# Antibody Fv against a phage head closure protein: interface notes

The target is a phage head closure protein from Bacillota; the sequence shown may be one domain of it. The binder is an antibody Fv, a VH paired with a VL.

Target: MRAADTVYFVVKGEDTYNDDTGCYESKEAVKTAASALVTDTGMERMNLLYGGINQKAKTIRLNSQYAEKFDYIEIDGQEYQVDMVRKYRHKMTIEVSGL

Starting design, VH then VL: VH: EVQLQQSGAELVKPGASVKLSCKASGYTSTDYLMYWVKQRPGQGPEWIGEIYPSDGDTKFNEKFKSKATLTVDKSSSTAYIQLSSLTSEDSAVYYCSSVYEDDETGDLIFYWGQGTTLTVSS VL: DVVMTQTPKFLLVSAGDRVTITCKASQSVYKGVAWYQQKPGQSPKLLIYYASTRHTGVPDRFTGSGYGTDFTFTISAVQAEDLAVYFCQQVNDDPFTFGGGTKLEIK

Backbone model:
């Protein structure tokens, strides 16, 4: 499988109180890039996962397994929640839908 | 279309070894994963280990690492599990189950053999 | 490895009763849970996959739900033919491990 796309595994930043400003400040999210193949989720797959059409659904395939914890995935500036992950052998498939 | 045919029931004495077989048919390639599970009455399956028929690579549950040996004969499309140093605790039904990833959907498809009953009795 | 903790281990119910079985995963498996029915002397039969999607031909009385670590399987009105062992399987991380099973008996 050739991985031509870039996806970002995102860990949300924590809100912290700034004593100098008297305000809460959000820490920047930490994003980790990975090479992947990103496709629109096929019709049969959408029916299995969602019971119908989900136009924001994507299927992400990686040639290696991503081991770190993360909160969501970003593709081309768009945020996606994870609906399913499959890890076996040396590869990983992730099913996501738009936030 | 896809079928897993397991060998017949075995009655063996404690301390012996036994080799159980699982013949796969209906596949167009060897790019699938073969699971072996142990199941006692009224319980869910317990994963023993797995083998990739394409290259013979294996992975085991630590509980069974010294008990079970997994092999494959690619020419006959047959997977084997050998259980050694048998005790009454090894009495169970043993299943093979193949795991195949559908290229179009990405789904994992599980096929099950009919099971082999192993009875270890003195 | 992901540990699937299934409860209860045994249920004795009357026809028409509602049955609820739970599986808890030791780490998030998202929607990656399947539920099986295994009648005496038979191989497991897939009922539900991806937590909530019924396999083709499975009656409506069988339902599933969950995401993450907590999963529920329900039989809305048990029939005599539902006597079986039921178990979950996570299909997220290889090895794709199983719950301990629930033996369902009908009075």
């Amino acid at each position: 499988m050739r991985a031509a796309d870039t996806v970002y595994f995102v860990v949300k930043g924590e809100d912290t109180y700034n004593d100098d400003t008297g305000c809460y400040e959000s820490k920047e999210a930490v994003k980790t890039a990975a090479s992947a193949l990103v496709t629109d989720t096929g019709m049969e797959r959408m029916n299995l996962l969602y019971g119908g059409i989900n136009q924001k659904a994507k299927t992400i395939r990686l040639n290696s397994q991503y081991a770190e914890k993360f909160d969501y995935i970003e593709i081309d500036g768009q945020e996606y929640q994870v609906d399913m992950v499959r890890k076996y052998r040396h590869k990983m498939t992730i099913e996501v839908s738009g936030l | 279309e896809v079928q897993l045919q397991q060998s017949g029931a075995e009655l063996v004495k404690p301390g012996a070894s036994v080799k159980l077989s699982c013949k796969a048919s209906g596949y167009t390639s060897t790019d699938y994963l073969m699971y072996w599970v142990k199941q006692r009455p009224g319980q869910g399956p317990e994963w023993i280990g797995e083998i990739y028929p394409s290259d013979g690579d294996t992975k085991f549950n630590e509980k069974f690492k010294s008990k079970a040996t997994l092999t494959v004969d690619k020419s006959s499309s047959t997977a084997y599990i050998q259980l050694s140093s048998l005790t009454s605790e090894d009495s169970a039904v043993y299943y093979c189950s193949s795991v195949y990833e559908d290229d179009e959907t990405g789904d994992l498809i599980f096929y099950w053999g009919q099971g082999t009953t192993l009875t270890v009795s003195s | 490895d992901v540990v699937m903790t299934q409860t209860p281990k045994f249920l004795l119910v009357s026809a028409g009763d509602r049955v609820t079985i739970t599986c808890k995963a030791s780490q998030s498996v998202y929607k990656g849970v399947a539920w099986y029915q295994q009648k005496p002397g038979q191989s497991p039969k897939l009922l539900i996959y991806y937590a909530s999607t019924r396999h083709t031909g499975v009656p409506d009385r069988f339902t599933g739900s969950g995401y993450g670590t907590d999963f529920t399987f329900t039989i809305s009105a048990v029939q005599a033919e539902d006597l079986a062992v039921y178990f979950c399987q996570q299909v997220n991380d290889d090895p794709f491990t199983f719950g301990g099973g629930t033996k369902l008996e009908i009075k």

Every structure and outcome below is a prediction model's reading of the interface, not something measured in a lab. Residues are numbered sequentially along each chain as shown.

## The site

The target surface combines a helix (R45, L48, L49, Y50) with strands that include V82 to Y88 and K91. It is rich in positive charge, from R45, R61, R86, K87, R89 and K91, but it also has a greasy patch around L48, L49, M84 and V85.

In the starting model, VH brought acids to the charged side: D55 paired with R89, E101 with K91, and D107 with R45. VL covered the greasy side with Y30 and Y50, while the backbones of K31, N92 and D94 bonded to the target strand.

## CDR-L3 and CDR-L1 along the target strand

The first step was the VL substitution D94S, in CDR-L3. It was predicted to diminish binding, and the running best stayed as it was. D94 had bonded to K87 through its backbone and rested against Y88, whereas the model could not place S94 with any certainty. Losing a negative charge beside a lysine may have contributed.

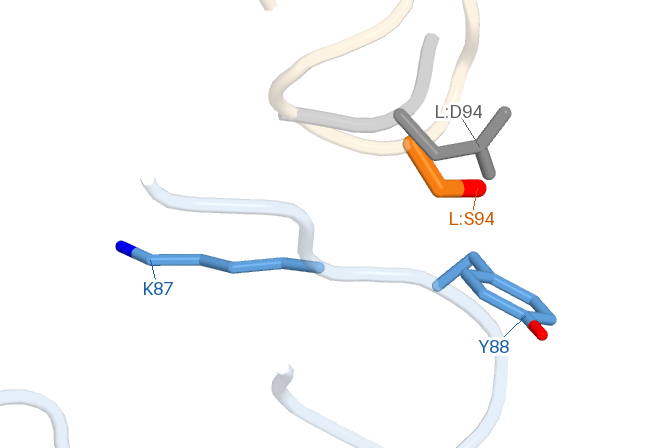
Close-up of VL D94S with target residues K87 and Y88; the old side chain is gray, the new one orange and the target blue. Dashes in these pictures mark polar contacts in a single prediction; the text follows the consensus of the predictions, so the two can differ.

The next step, K31I, fell in CDR-L1 of VL. The prediction put it level with the running best, so K31 stayed. The lysine's side chain had bonded to the backbone of L49, and its backbone had paired with D83. I31 gave up both but lay against L49 and M84, so greasy contact possibly made up for the lost polar ones.

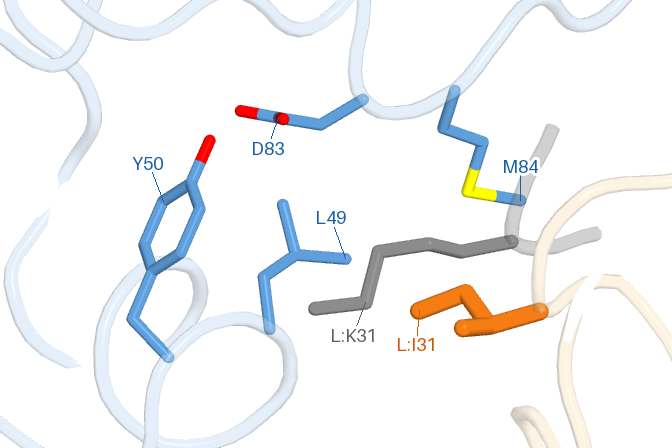
Close-up of VL K31I with target residues L49, Y50, D83 and M84.

## CDR-H3, then the VL pocket by the helix

G106T came next, in CDR-H3 of VH. It was computed to be favorable, and T106 joined the running best. The backbone bond from position 106 to R86 was there before and after, and E101 lost a bond to Y88, so the contacts do not explain the gain. Threonine is less flexible than glycine, which may have steadied the loop.

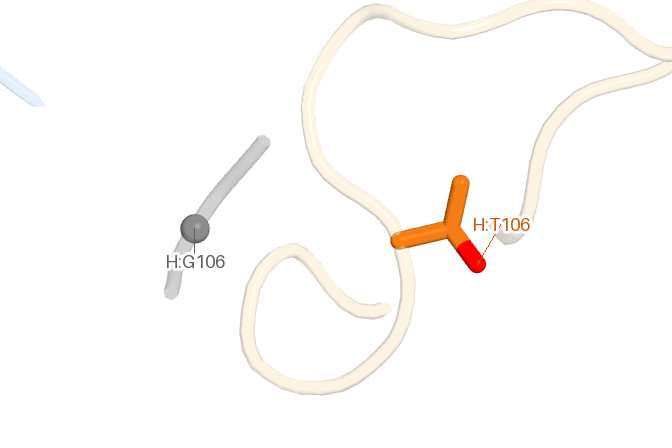
Close-up of VH G106T, with the old binder laid onto the new pose and no target residue near enough to be drawn.

Two VL substitutions followed together: G32Y in CDR-L1 and Y50R in CDR-L2. The pair was a much poorer predicted binder than the running best and was dropped. G32 had only grazed M84, while Y50 had covered L48, L49 and M84. Neither new side chain could be placed reliably. Arginine brings positive charge to a greasy patch with R45 nearby, a likely handicap, but the step cannot separate the two changes.

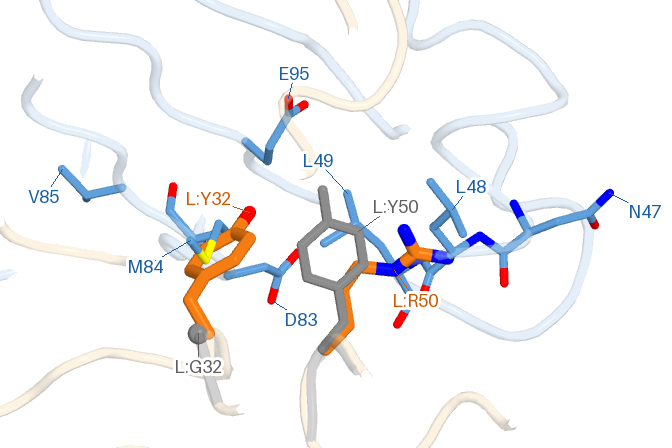
Close-up of VL G32Y and Y50R, laid onto the earlier design's pose, with target residues including L48, L49 and M84.

## CDR-H2 and CDR-H3 around Y88 and R89

This step paired Y52S in CDR-H2 with Y100R in CDR-H3, both in VH. It came out neither ahead of nor behind the running best, and neither change was kept. Y52 had lain against Y88 and R89; S52 instead formed a hydrogen bond to R89. Y100 had no steady contact, and R100 only brushed Y88. One polar bond may have stood in for the tyrosine's broader contact.

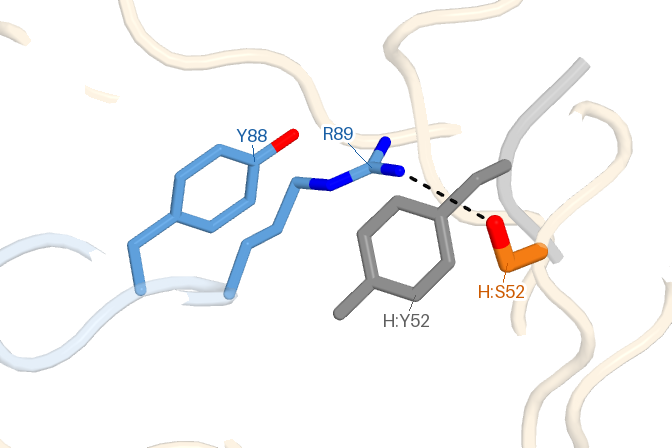
Close-up of VH Y52S with target residues Y88 and R89.

E101V in CDR-H3 of VH was then combined with N92T in CDR-L3 of VL. Together they were predicted to boost binding, and both were carried forward. V101 kept the contact with Y88 that E101 had made. T92 kept its backbone pairing with K87 and its contact with V85, and its side chain added a bond to the backbone of V85. D103 of VH also gained a backbone bond to R61 and a salt bridge with K91. Valine may suit the tyrosine's ring better than a charged side chain does, though neither substitution was tested alone.

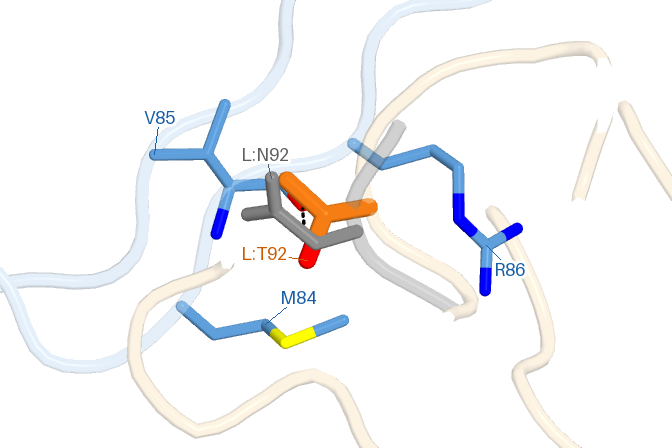
Close-up of VL N92T with target residues M84, V85 and R86.

D57F, in CDR-H2 of VH, came next. It fell behind the running best in the prediction, and D57 was retained. The aspartate had formed a salt bridge with R89, while F57 merely lay against that arginine. The ring probably could not replace the lost charge pairing. Elsewhere, D103 exchanged its salt bridge with K91 for one with R61.

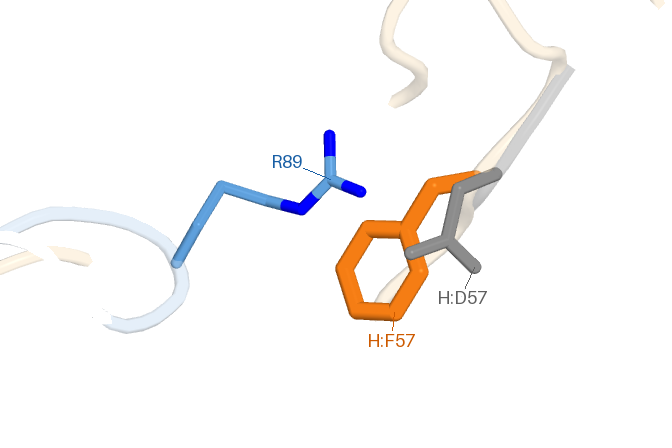
Close-up of VH D57F with target residue R89.

## The tip of CDR-H3 and the base of CDR-L1

D103F in CDR-H3 of VH was joined with Y30N in CDR-L1 of VL. The double change was a poorer predicted binder than the running best and was not kept. F103 touched R61, Y88 and T93 but lost the salt bridge with K91. N30 reached M84 but no longer covered V82 and V85. Lost charge at one position and lost aromatic surface at the other could each have hurt.

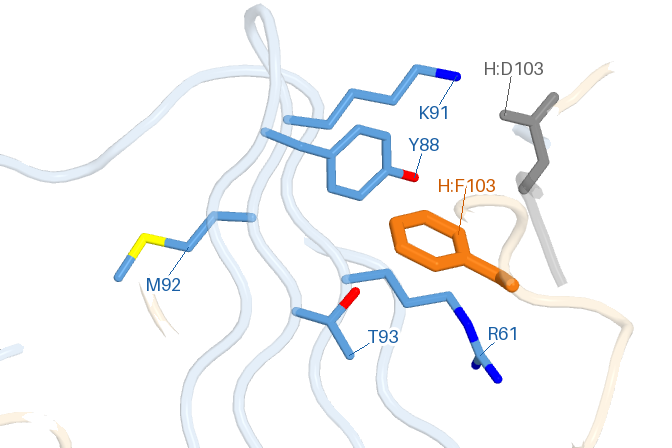
Close-up of VH D103F with target residues R61, Y88, K91, M92 and T93.

K31Q returned to CDR-L1 of VL. It was computed to be unfavorable, so K31 remained. Q31 kept the backbone pairing with D83 but not the side-chain contact there. Glutamine offers neither lysine's charge beside D83 nor the greasy surface that isoleucine had offered, which may be why it fared worse than either.

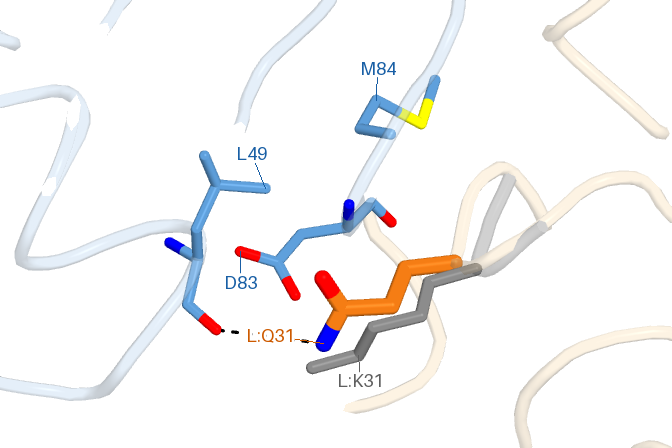
Close-up of VL K31Q with target residues L49, D83 and M84.

D103N in VH was then paired with G32V in VL. The pair came out far behind the running best in the prediction and was discarded. N103 held no steady contact with the target, and V32 lay against M84. Asparagine lacks the charge to pair with K91, a plausible part of the loss, but the share owed to G32V is unknown.

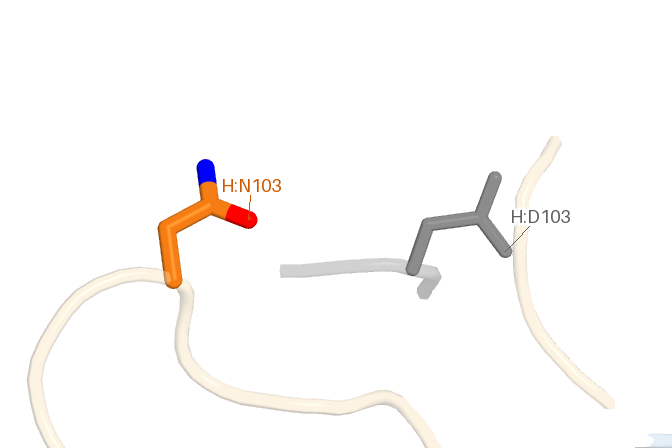
Close-up of VH D103N, with the old binder laid onto the new pose and no target residue near enough to be drawn.

Y30I changed CDR-L1 of VL on its own. It was predicted to diminish binding sharply, and Y30 stayed. Y30 had rested on V82 and V85; I30 touched M84 and V85. Isoleucine is greasy too, so the smaller, non-aromatic side chain may be what cost the design. The D83 pairing of K31 and the K91 salt bridge of D103 also disappeared.

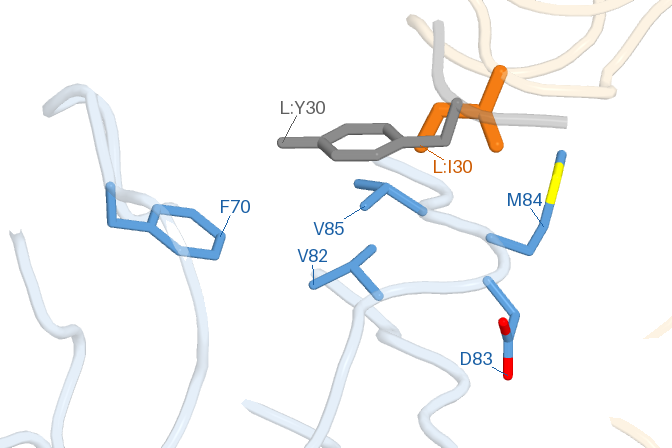
Close-up of VL Y30I with target residues F70, V82, D83, M84 and V85.

D55S in CDR-H2 and D103N in CDR-H3, both in VH, were tried together. The pair was a poorer predicted binder than the running best, and neither was adopted. S55 held R89 by a hydrogen bond instead of a salt bridge, and N103 touched R61 without pairing with K91. Two negative charges had left a strongly positive surface, which probably weakened it.

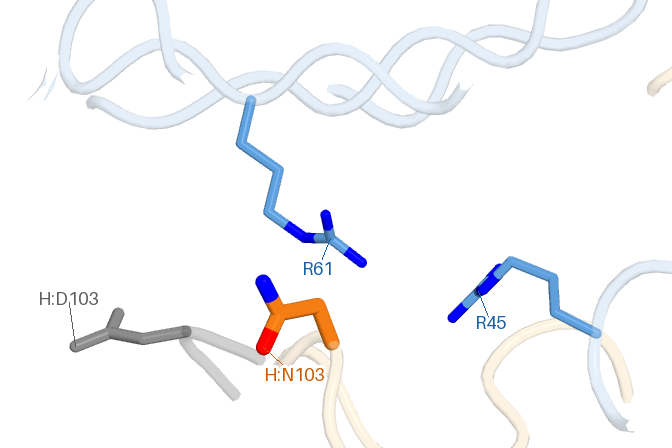
Close-up of VH D103N, with the old binder laid onto the new pose, and target residues R45 and R61.

## From CDR-L3 back across the interface

V91G, in CDR-L3 of VL, was next. Its predicted binding was on a par with the running best, so V91 was left in place. The backbone bond from position 91 to R86 was lost, as were D103's contacts with R61 and K91. In return, T105 of VH gained a backbone bond to R45, and the side chain of K31 bonded to the backbone of L49. These gains and losses may have roughly cancelled.

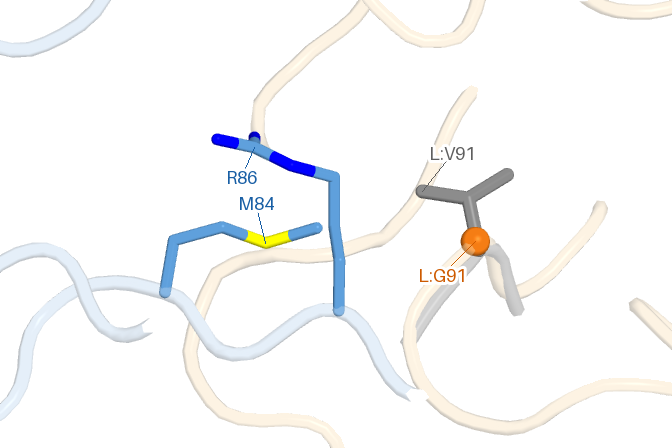
Close-up of VL V91G with target residues M84 and R86.

L108H followed, in CDR-H3 of VH. It came out ahead of the running best in the prediction, and H108 was carried forward. L108 had only grazed M84 and R86, whereas H108 lay firmly against R86. A polar, aromatic ring may suit an arginine better than leucine does. D107 also regained its salt bridge with R45, and L33 touched Y88.

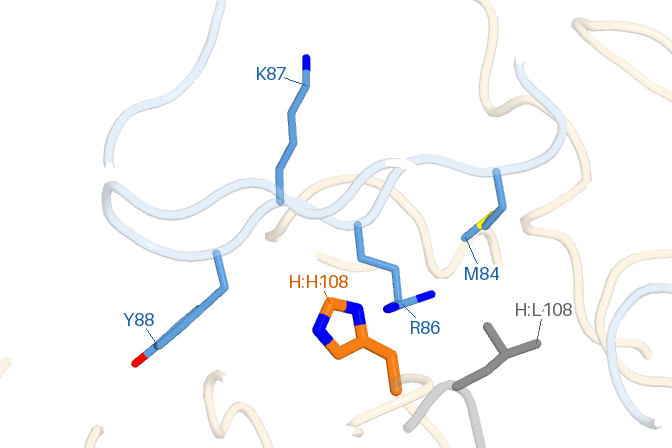
Close-up of VH L108H with target residues M84, R86, K87 and Y88.

Y30N was now tried alone in CDR-L1 of VL. It was computed to be unfavorable, and Y30 stayed again. Y30 had covered V82, M84 and V85, while N30 only skimmed them. A small polar side chain probably leaves this greasy strand poorly covered.

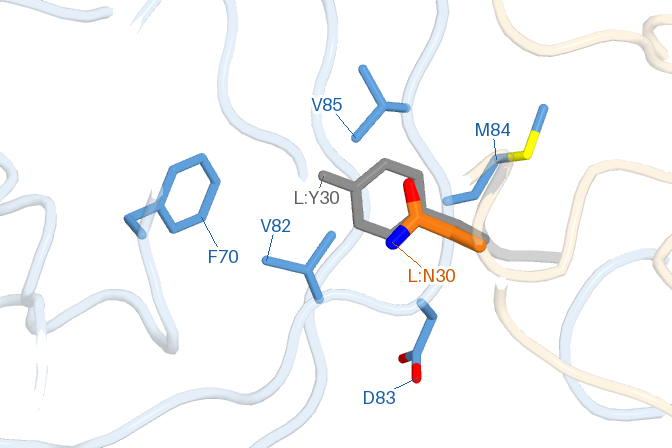
Close-up of VL Y30N with target residues F70, V82, D83, M84 and V85.

Y50E, in CDR-L2 of VL, was a poorer predicted binder than the running best and was set aside. Y50 had covered L48, L49 and M84 and bonded to R86. E50 gained a salt bridge with R45 but kept only M84 from that patch. The new charge pairing apparently did not repay the lost aromatic surface.

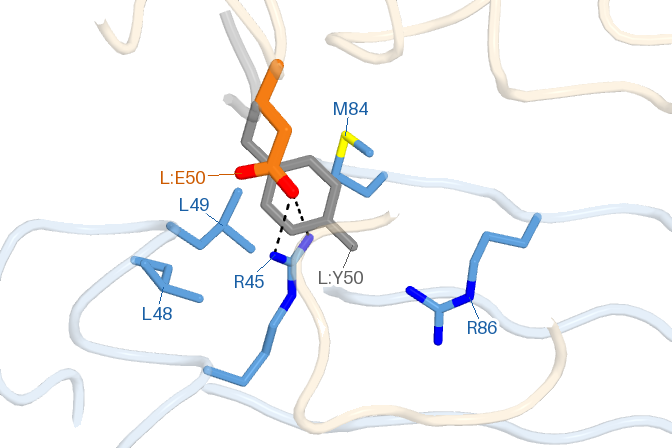
Close-up of VL Y50E with target residues R45, L48, L49, M84 and R86.

## The final design

The last running best carried E101V, G106T and L108H in VH and N92T in VL. It was a far better predicted binder than the starting design.

Final design, VH then VL: VH: EVQLQQSGAELVKPGASVKLSCKASGYTSTDYLMYWVKQRPGQGPEWIGEIYPSDGDTKFNEKFKSKATLTVDKSSSTAYIQLSSLTSEDSAVYYCSSVYVDDETTDHIFYWGQGTTLTVSS VL: DVVMTQTPKFLLVSAGDRVTITCKASQSVYKGVAWYQQKPGQSPKLLIYYASTRHTGVPDRFTGSGYGTDFTFTISAVQAEDLAVYFCQQVTDDPFTFGGGTKLEIK

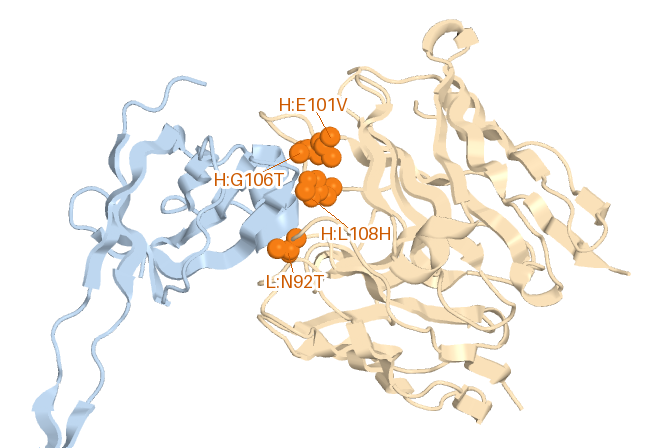
The whole final complex, with the target pale blue, the binder pale orange, and the side chains that differ from the start as orange spheres.

## What this target wants from a binder

The predictions favor acids facing the arginines and lysines. D57 in VH has the clearest support, since F57 alone fared worse. D55 and D103 point the same way, but they were only changed alongside other residues, and V91G lost D103's contacts without a penalty. In VL, D94 is worth keeping over serine.

They also favor tyrosines on the greasy patch. Y30 outdid both asparagine and isoleucine, so a merely greasy side chain was not enough. Y50 outdid glutamate, and arginine failed there too, though alongside G32Y. At K31, lysine and isoleucine ranked alike, while glutamine was worse.

In CDR-H3, threonine at 106 and histidine at 108 each helped alone. V101 and T92 helped as a pair, so their separate worth is open. The predictions advise against charge at VL 50 and against giving up the aromatic ring at VL 30. They also urge caution with larger side chains at VL 32, where both attempts fared badly in company with another change.